# Fitting a helical minibinder to an SGNH/GDSL hydrolase

A surface that mixes greasy side chains, charges and exposed backbone poses a chemical problem: a binder must cover the nonpolar parts without stranding polar groups that give up their water. Here that surface belongs to an SGNH/GDSL hydrolase family protein, and the binder has 89 residues. All structures are predicted, and the binding verdicts are computed from them rather than measured.

Target sequence: MIRKRVLCYGDSNTWGYMPVTGTRYEESVRYPGVMAQSLGDEYRVVEEGLNGRTTVFSDRMEPERCGIEHLLPFLLSHLPLDYLVIMLGTNDTKSHFHVNAREIGYGMEELLIRARHILDTRGFRTKIILVAPVPIYPERDPMFDQESWRKSGELALVFRELAHTYGCLYLDGGSVTRAVGEDGIHLSIQGHRALGEAIAEIIKVHEQCQFTKHMGNPSE

Starting binder: KKKKDEDEDEEEDEKAAEKGGISIKRARKIALDFIEHSMADEPGATDEEKDKFFELMVKAVKKLLGDVDDEDEEYKDLLKDLKKEIKKH

This is the structural model for those sequences.
Amino acid sequence: MIRKRVLCYGDSNTWGYMPVTGTRYEESVRYPGVMAQSLGDEYRVVEEGLNGRTTVFSDRMEPERCGIEHLLPFLLSHLPLDYLVIMLGTNDTKSHFHVNAREIGYGMEELLIRARHILDTRGFRTKIILVAPVPIYPERDPMFDQESWRKSGELALVFRELAHTYGCLYLDGGSVTRAVGEDGIHLSIQGHRALGEAIAEIIKVHEQCQFTKHMGNPSE
Amino acid sequence: KKKKDEDEDEEEDEKAAEKGGISIKRARKIALDFIEHSMADEPGATDEEKDKFFELMVKAVKKLLGDVDDEDEEYKDLLKDLKKEIKKH
């Protein structure tokens, strides 16, 4: 049986960073694993979460966290893919990057353009699901401040419009859950479960929905 | 720090979580966004395809809501909104 293949490309909330302690949630608890369980044996979920990953911003104190720079090798290593789930933007809100939500949107746009190009030029019809990250409420983190809080809440609208422009499916993570842990940044067990189940439902609907291709190839 | 509307949303979210799901208000937003993005490039979808899509959306929304009363007026309004949005495309 050939499985549908899903890649989760994200940051610490994809990796499964436990609030405060910084250890990793078990596979069955973090959202890619929750997704896999909800989707069932017809799907193979591949995890590419990396603590600190941004869309396009480099950080000398956390090297190799610039998401667009490693997109190509991760896609090539895991192709073929039916779905690419992108949840990034949280780390872009760090105070030392000095960017607003619109500029984070430009970063996500570049990432989406790069992903689309990689997939299209190789003949893959991978569907991108753009997930706006759950808003954060950091209180005592050295790199996230009050502006990080505000920017994180603004990403959903910006990413919604990008998903429309670039033919992605869209999910507002903050509408799915607000359940972050005591650090105000990282998802709780409940947040991971809700998010994984919601993304799985999005994929299931998309897989079962069959629209006629008359608009995409009128000569057929 | 928080707006008044966010405080009301937190209360609704907490009540919905006790029932194993998200609020109807949040499910509406998720579902309408998904319909818009799924159908953006499908201007010629047939009535049969739209009906099937509606059935799939109702099933997905019920899973997101958890233990919802089918007779709940807000839930019924949600289903009407979904059908209306799908029909527009």
């Amino acid at each position: 049986m050939i499985r549908k293949r899903v890649l989760c490309y994200g940051d610490s909330n994809t990796w499964g960073y436990m609030p405060v302690t910084g250890t990793r949630y078990e596979e069955s608890v973090r959202y890619p694993g929750v997704m896999a369980q909800s989707l069932g044996d017809e799907y193979r979920v591949v995890e590419e979460g990396l603590n600190g990953r941004t869309t396009v911003f480099s950080d000398r104190m956390e090297p190799e966290r610039c998401g667009i720079e490693h997109l190509l090798p991760f896609l090539l290593s895991h192709l073929p893919l039916d779905y690419l789930v992108i949840m990034l933007g949280t780390n872009d809100t760090k105070s030392h990057f000095h960017v607003n939500a619109r500029e984070i949107g430009y970063g996500m746009e570049e990432l989406l353009i790069r992903a689309r190009h990689i997939l299209d030029t190789r003949g893959f019809r991978t569907k991108i699901i753009l997930v706006a990250p759950v808003p954060i409420y950091p209180e005592r983190d050295p790199m996230f401040d009050q502006e990080s809080w505000r920017k994180s809440g603004e990403l959903a609208l910006v990413f919604r419009e990008l998903a429309h422009t670039y033919g992605c499916l869209y999910l507002d993570g903050g509408s799915v859950t607000r359940a972050v842990g005591e650090d105000g940044i990282h998802l709780s067990i409940q947040g991971h479960r809700a998010l994984g189940e919601a993304i799985a439902e999005i994929i299931k609907v998309h897989e079962q929905c069959q629209f006629t291709k008359h608009m995409g190839n009128p000569s057929e | 720090k928080k707006k008044k509307d966010e405080d009301e949303d937190e209360e609704e979210d907490e009540k919905a979580a006790e029932k194993g799901g998200i609020s109807i208000k949040r499910a509406r937003k998720i579902a309408l966004d998904f319909i818009e993005h799924s159908m953006a490039d499908e201007p010629g979808a047939t009535d049969e395809e739209k009906d099937k899509f509606f059935e799939l959306m109702v099933k997905a929304v019920k899973k997101l809501l958890g233990d919802v009363d089918d007779e709940d007026e807000e839930y019924k309004d949600l289903l009407k909104d979904l059908k209306k949005e799908i029909k527009k495309h």

Each variant is built from and compared with the incumbent, the best design so far. Residues belong to the binder unless marked as the target's.

## Helices 2 and 3 and their flanking loops

How would you categorise K to R at position 1, D to G at 33 and A to R at 60: affinity-enhancing, affinity-reducing or affinity-neutral?

Result: Strongly affinity-reducing in the prediction, with no reliable pose. Glycine removes the carboxylate that pairs with target R160, while arginine adds bulk where A60 just grazes target E201 and V205. K1 has no steady contact to lose.

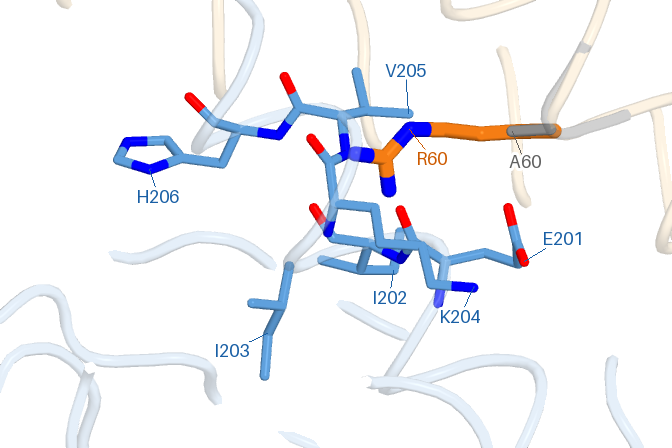
A to R at position 60, laid onto the earlier pose near target E201 and V205, with the old side chain gray, the new one orange and target residues blue. Here and below, any dashes link polar atoms that lie close in one sampled model; a bond that most other predictions lack is treated as absent in the text.

True or false: E to Q at position 42, F to Y at 53, L to Y at 56 and A to Q at 60 together change binding very little?

Result: False; predicted binding deteriorates sharply, and placement is uncertain. F53 lies against target V205, C209 and F211, where an added hydroxyl may be costly to bury, but any of the substitutions could contribute.

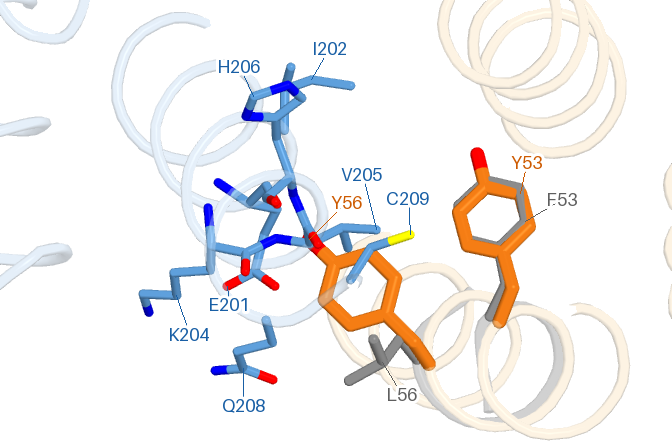
Tyrosines replacing F53 and L56, laid onto the earlier pose near target V205, Q208 and C209.

How does a variant with E to A at position 42, F to Y at 53, L to I at 56 and L to R at 64 stack up?

Result: Behind the incumbent on predicted binding. Y53 keeps only target C209, and A42 trades target F211 for K213. I56 adds target V205, but R64 only brushes target A198, where leucine packs. Poorer nonpolar coverage is a plausible cause.

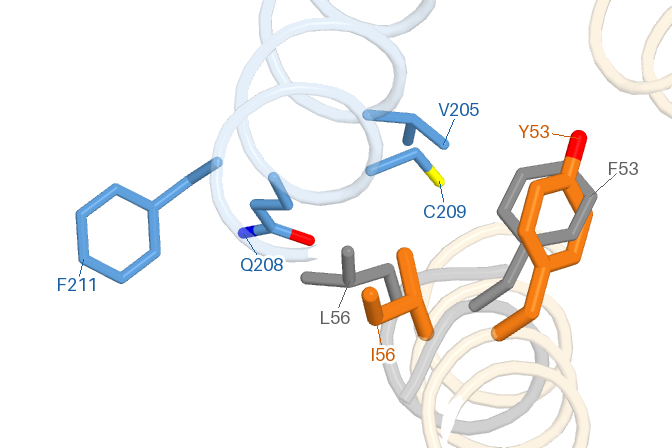
L to I at position 56 and F to Y at 53, with target V205, Q208, C209 and F211.

Which category fits H to N at position 37, E to H at 42 and G to K at 66?

Result: Affinity-enhancing, as modelled, and all three are carried forward. N37 gives up histidine's hydrogen bond to the target backbone at R160 and H164 and bonds to the backbone of target Y170 instead; a short amide suits an exposed strand. H42 keeps target F211, and K66 adds a salt bridge to target E197, although K29 loses one to target D172. The credit cannot be divided.

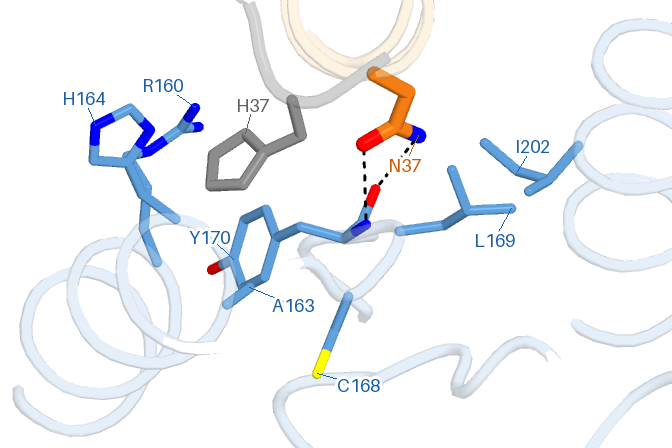
H to N at position 37, with target R160, H164, L169 and Y170.

## The target's Y170 strand and neighbouring surface

True or false: binding barely responds to R to E at position 26, E to H at 49, F to M at 53 and L to M at 64?

Result: False; expected binding falls steeply and the pose shifts. E26 bonds to target S175 but lacks arginine's backbone bonds to target G174 and S175. H49 loses glutamate's bonds to target T212, M53 leaves target F211, and M64 keeps only target A198. Both ends of the interface appear to loosen.

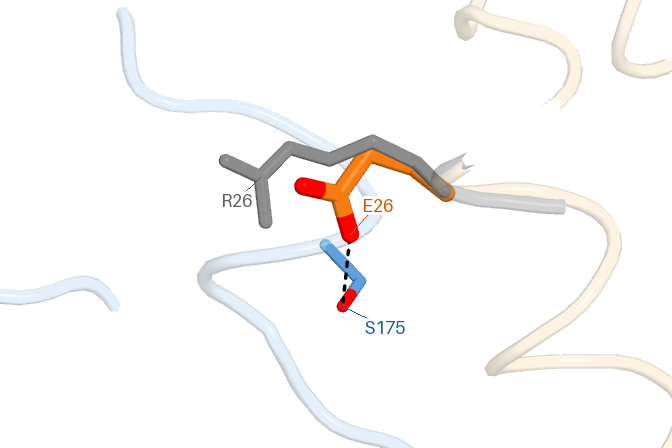
R to E at position 26 beside target S175, with the old binder laid onto the new pose.

Where does a variant with K to E at positions 15 and 52, N to F at 37 and L to D at 56 stand?

Result: Behind the incumbent in the prediction, with a shifted pose. F37 spreads over target R160, A163, H164, L169 and Y170, but its ring cannot make asparagine's hydrogen bond. D56 leaves target V205 and Q208 and bonds to the backbone of target Q210, while R26 loses its backbone partners. Positions 15 and 52 make no steady contact.

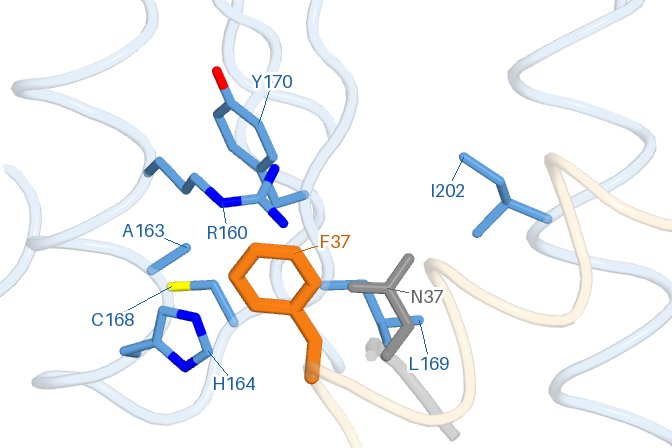
N to F at position 37, with target R160, A163, H164, L169 and Y170.

Are D to E at position 33, L to W at 56 and K to Y at 63 affinity-enhancing, affinity-reducing or affinity-neutral?

Result: Heavily affinity-reducing, as computed, with no dependable pose. D33 pairs with target R160 and bonds to the backbone of target D172, geometry that a longer acid may spoil. The large rings might also crowd helix 3, where L56 meets target V205, Q208 and C209, and K63 meets target E201.

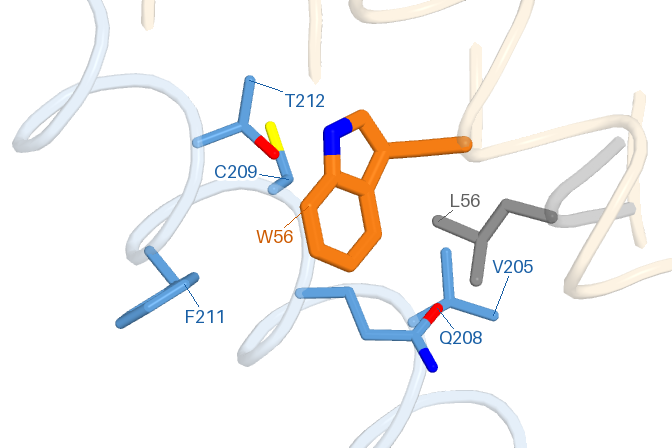
L to W at position 56, with target V205, Q208, C209 and F211.

True or false: R to Y at position 26, E to V at 49, A to K at 60 and K to G at 66 leave binding much as it is?

Result: False; predicted binding is far weaker, in a different pose. The side chains bonding to target G174, S175, T212 and E197 are all gone. K60 now finds target M61 and E62, and Y26 grazes target R60, so the new contacts reflect relocation.

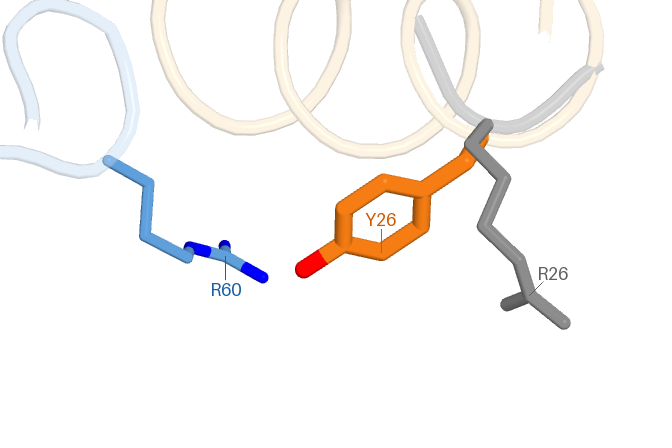
R to Y at position 26 near target R60, with the old binder laid onto the new pose.

How do A to G at position 17, D to E at 33, A to K at 45 and A to R at 60 compare with the incumbent?

Result: Far behind on modelled binding, without a trustworthy pose. Glycine removes the methyl touching target Q190, and long cations replace small residues facing target F211 and E201. The substitutions at 33 and 60 have each appeared in a poor variant already, but never alone.

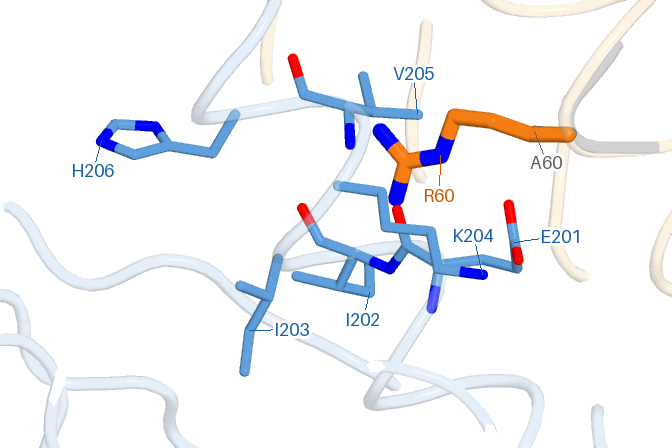
A to R at position 60, laid onto the earlier pose near target E201, K204 and V205.

How would you categorise A to T at position 17, N to Y at 37 and H to E at 42?

Result: Strongly affinity-reducing in the prediction. Y37 bonds to the backbone of target R160 instead of Y170, much as the starting histidine does. T17 loses target Q190, while E42 keeps target F211. R26 and E49 also lose backbone bonds, suggesting that the disturbance spreads along the interface.

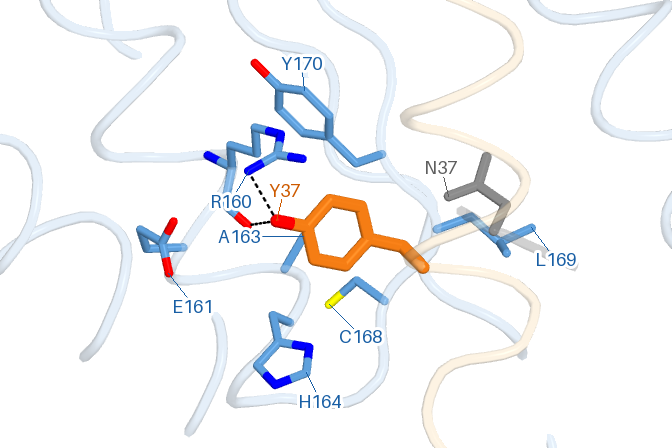
N to Y at position 37, with target R160, A163, H164 and Y170.

## The surface around target V205, C209 and F211

True or false: D to L at position 9, F to M at 34, S to F at 38 and L to E at 56 hardly alter binding?

Result: False; predicted binding improves, and this variant becomes the incumbent. F38 covers target C209 as well as the F211 that serine touches, plausibly burying more nonpolar surface. Flexible M34 keeps target E201, I202 and V205, E56 retains only target Q208, and position 9 stays off the interface. Elsewhere, D41 gains a salt bridge to target K127 and H42 a bond to the backbone of target C209. No substitution is tested alone.

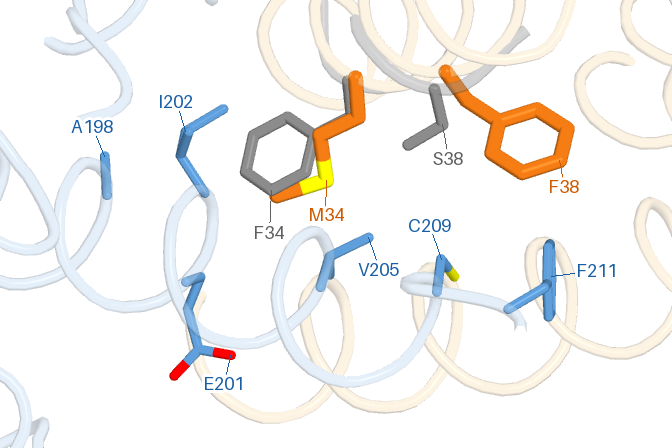
F to M at position 34 and S to F at 38, with target I202, V205, C209 and F211.

How does a variant with H to L at position 42, E to F at 49, K to M at 52 and A to N at 60 stack up?

Result: Far behind on expected binding, with no reliable placement. H42, E49 and K52 all lean on target F211, so greasier replacements look reasonable. However, they remove histidine's bonding groups and two solvent-friendly charges, and position 60 grows too.

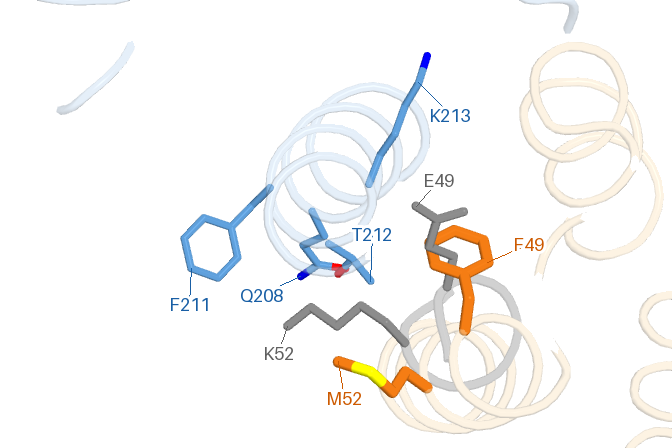
E to F at position 49 and K to M at 52, with target Q208, F211, T212 and K213.

Which category fits D to A at position 33, N to Q at 37, E to Y at 49 and L to F at 64?

Result: Severely affinity-reducing, as modelled, and the pose is unresolved. D33 and N37 bond to the target backbone at D172 and Y170; alanine has no polar side chain, and glutamine may overreach. Rings also replace the side chains against target F211 and E197.

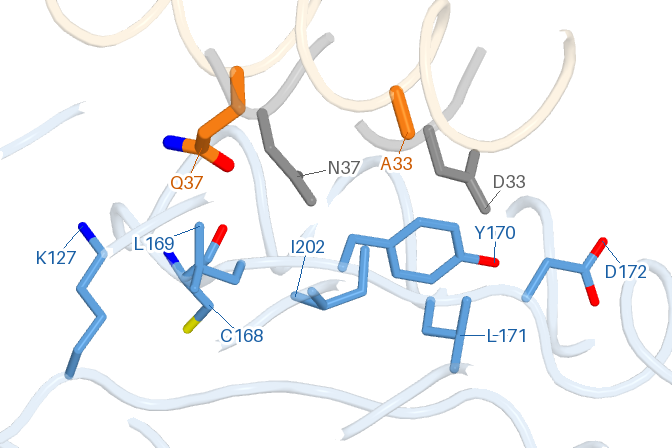
N to Q at position 37 and D to A at 33, with target L169, Y170, L171 and D172.

## The target surface from L169 to I202

True or false: A to E at position 17, I to F at 30, E to P at 56 and K to F at 63 change binding very little?

Result: True, in the prediction, so the incumbent stays. F30 keeps target L171 and V176 and adds A198 and I202, but M34 loses target E201 and I202, so packing may simply be redistributed. E17 still touches target Q190, P56 target Q208, and F63 target E201, now with E197.

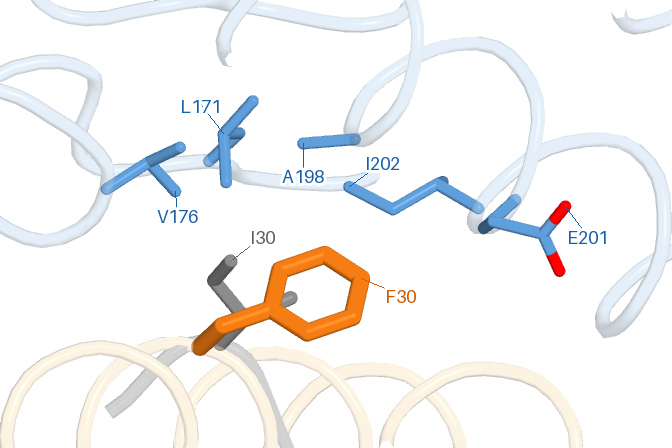
I to F at position 30, with target L171, V176, A198 and I202.

Where do I to K at position 22, I to R at 30 and M to I at 34 leave the binder?

Result: Far behind the incumbent on computed binding. R30 leaves target L171 and brings charge to nonpolar target V176 and A198, probably a costly burial. Branched I34 keeps only target V205, K22 loses isoleucine's faint contacts, and R26 loses its backbone bonds.

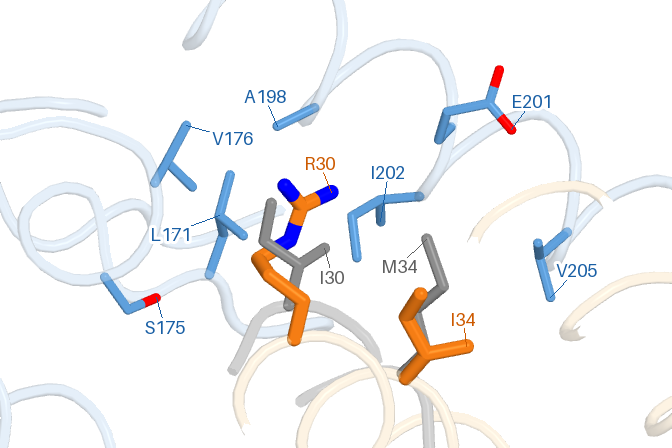
I to R at position 30 and M to I at 34, with target L171, V176, I202 and V205.

How would you categorise D to S at position 33, N to H at 37, and K to E at 52 and 84?

Result: Strongly affinity-reducing in the prediction, with a different pose. S33 bonds to the backbone of target Y170 instead of D172, while H37 moves from target Y170 to C168 and K127, as though the helix slides along the strand. E52 still touches target F211, and position 84 has no steady contact.

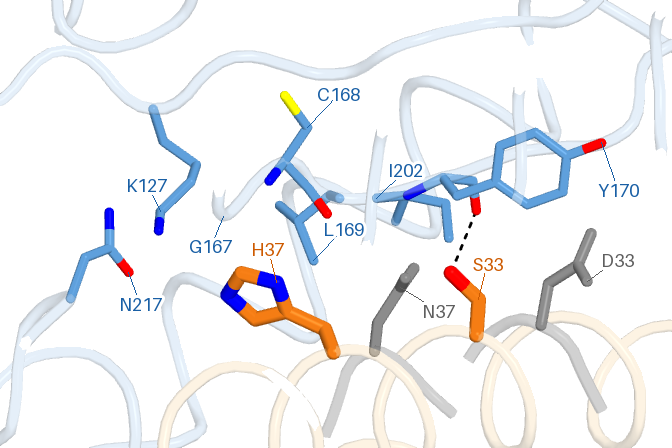
N to H at position 37 and D to S at 33, with target K127, C168, L169 and Y170.

True or false: R to Q at position 26, A to E at 60 and K to F at 63 make little difference to binding?

Result: False; predicted binding deteriorates greatly. Q26 bonds to the backbone of target V176 but loses arginine's hold on target G174 and S175, and E60 sets an acid against target E201. F63, now only skimming the target, has already appeared in a level variant, which points toward positions 26 and 60.

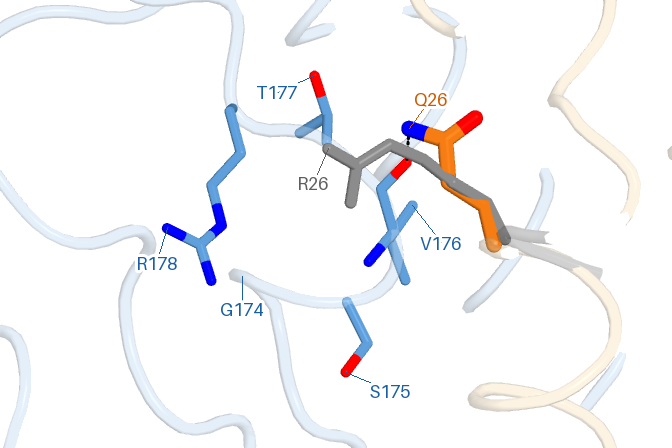
R to Q at position 26, with target G174, S175, V176 and T177.

## What this target wants

The best design overall, predicted to bind better than the start through a confidently modelled interface, carries L9, M34, N37, F38, H42, E56 and K66.

Final binder: KKKKDEDELEEEDEKAAEKGGISIKRARKIALDMIENFMADHPGATDEEKDKFFEEMVKAVKKLLKDVDDEDEEYKDLLKDLKKEIKKH

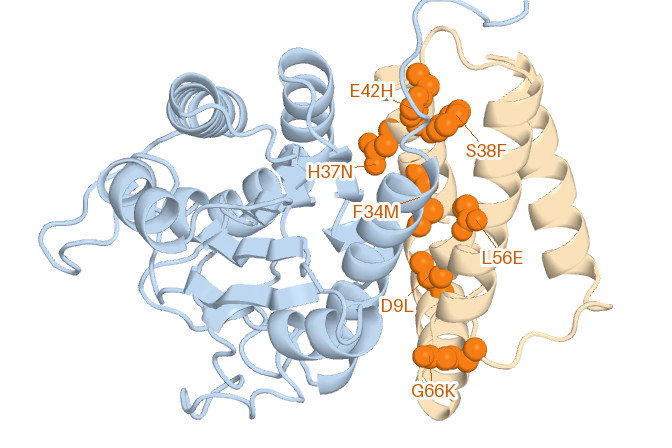
The final complex, with the target pale blue, the binder pale orange and side chains that differ from the start as orange spheres.

Substitutions always come in groups, so these preferences are inferences. On helix 2, the predictions favor polar side chains of the right reach for the target backbone: R26 for G174 and S175, D33 for D172, and N37 for Y170. They favor nonpolar residues alongside: isoleucine or phenylalanine at 30 over target L171 and V176, M34 over target I202 and V205, and F38 and F53 around target C209.

At the edges, the favored design pairs E36 with target R160, D41 with target K127 and K66 with target E197, and sets H42, E49 and K52 against target F211. Positions 56 and 63 allow some variety.

The predictions discourage charge at 30, rings at 37, and replacing R26, D33, E49, F53 or L64. They also favor keeping position 60 small, since every variant that enlarges it fares far worse.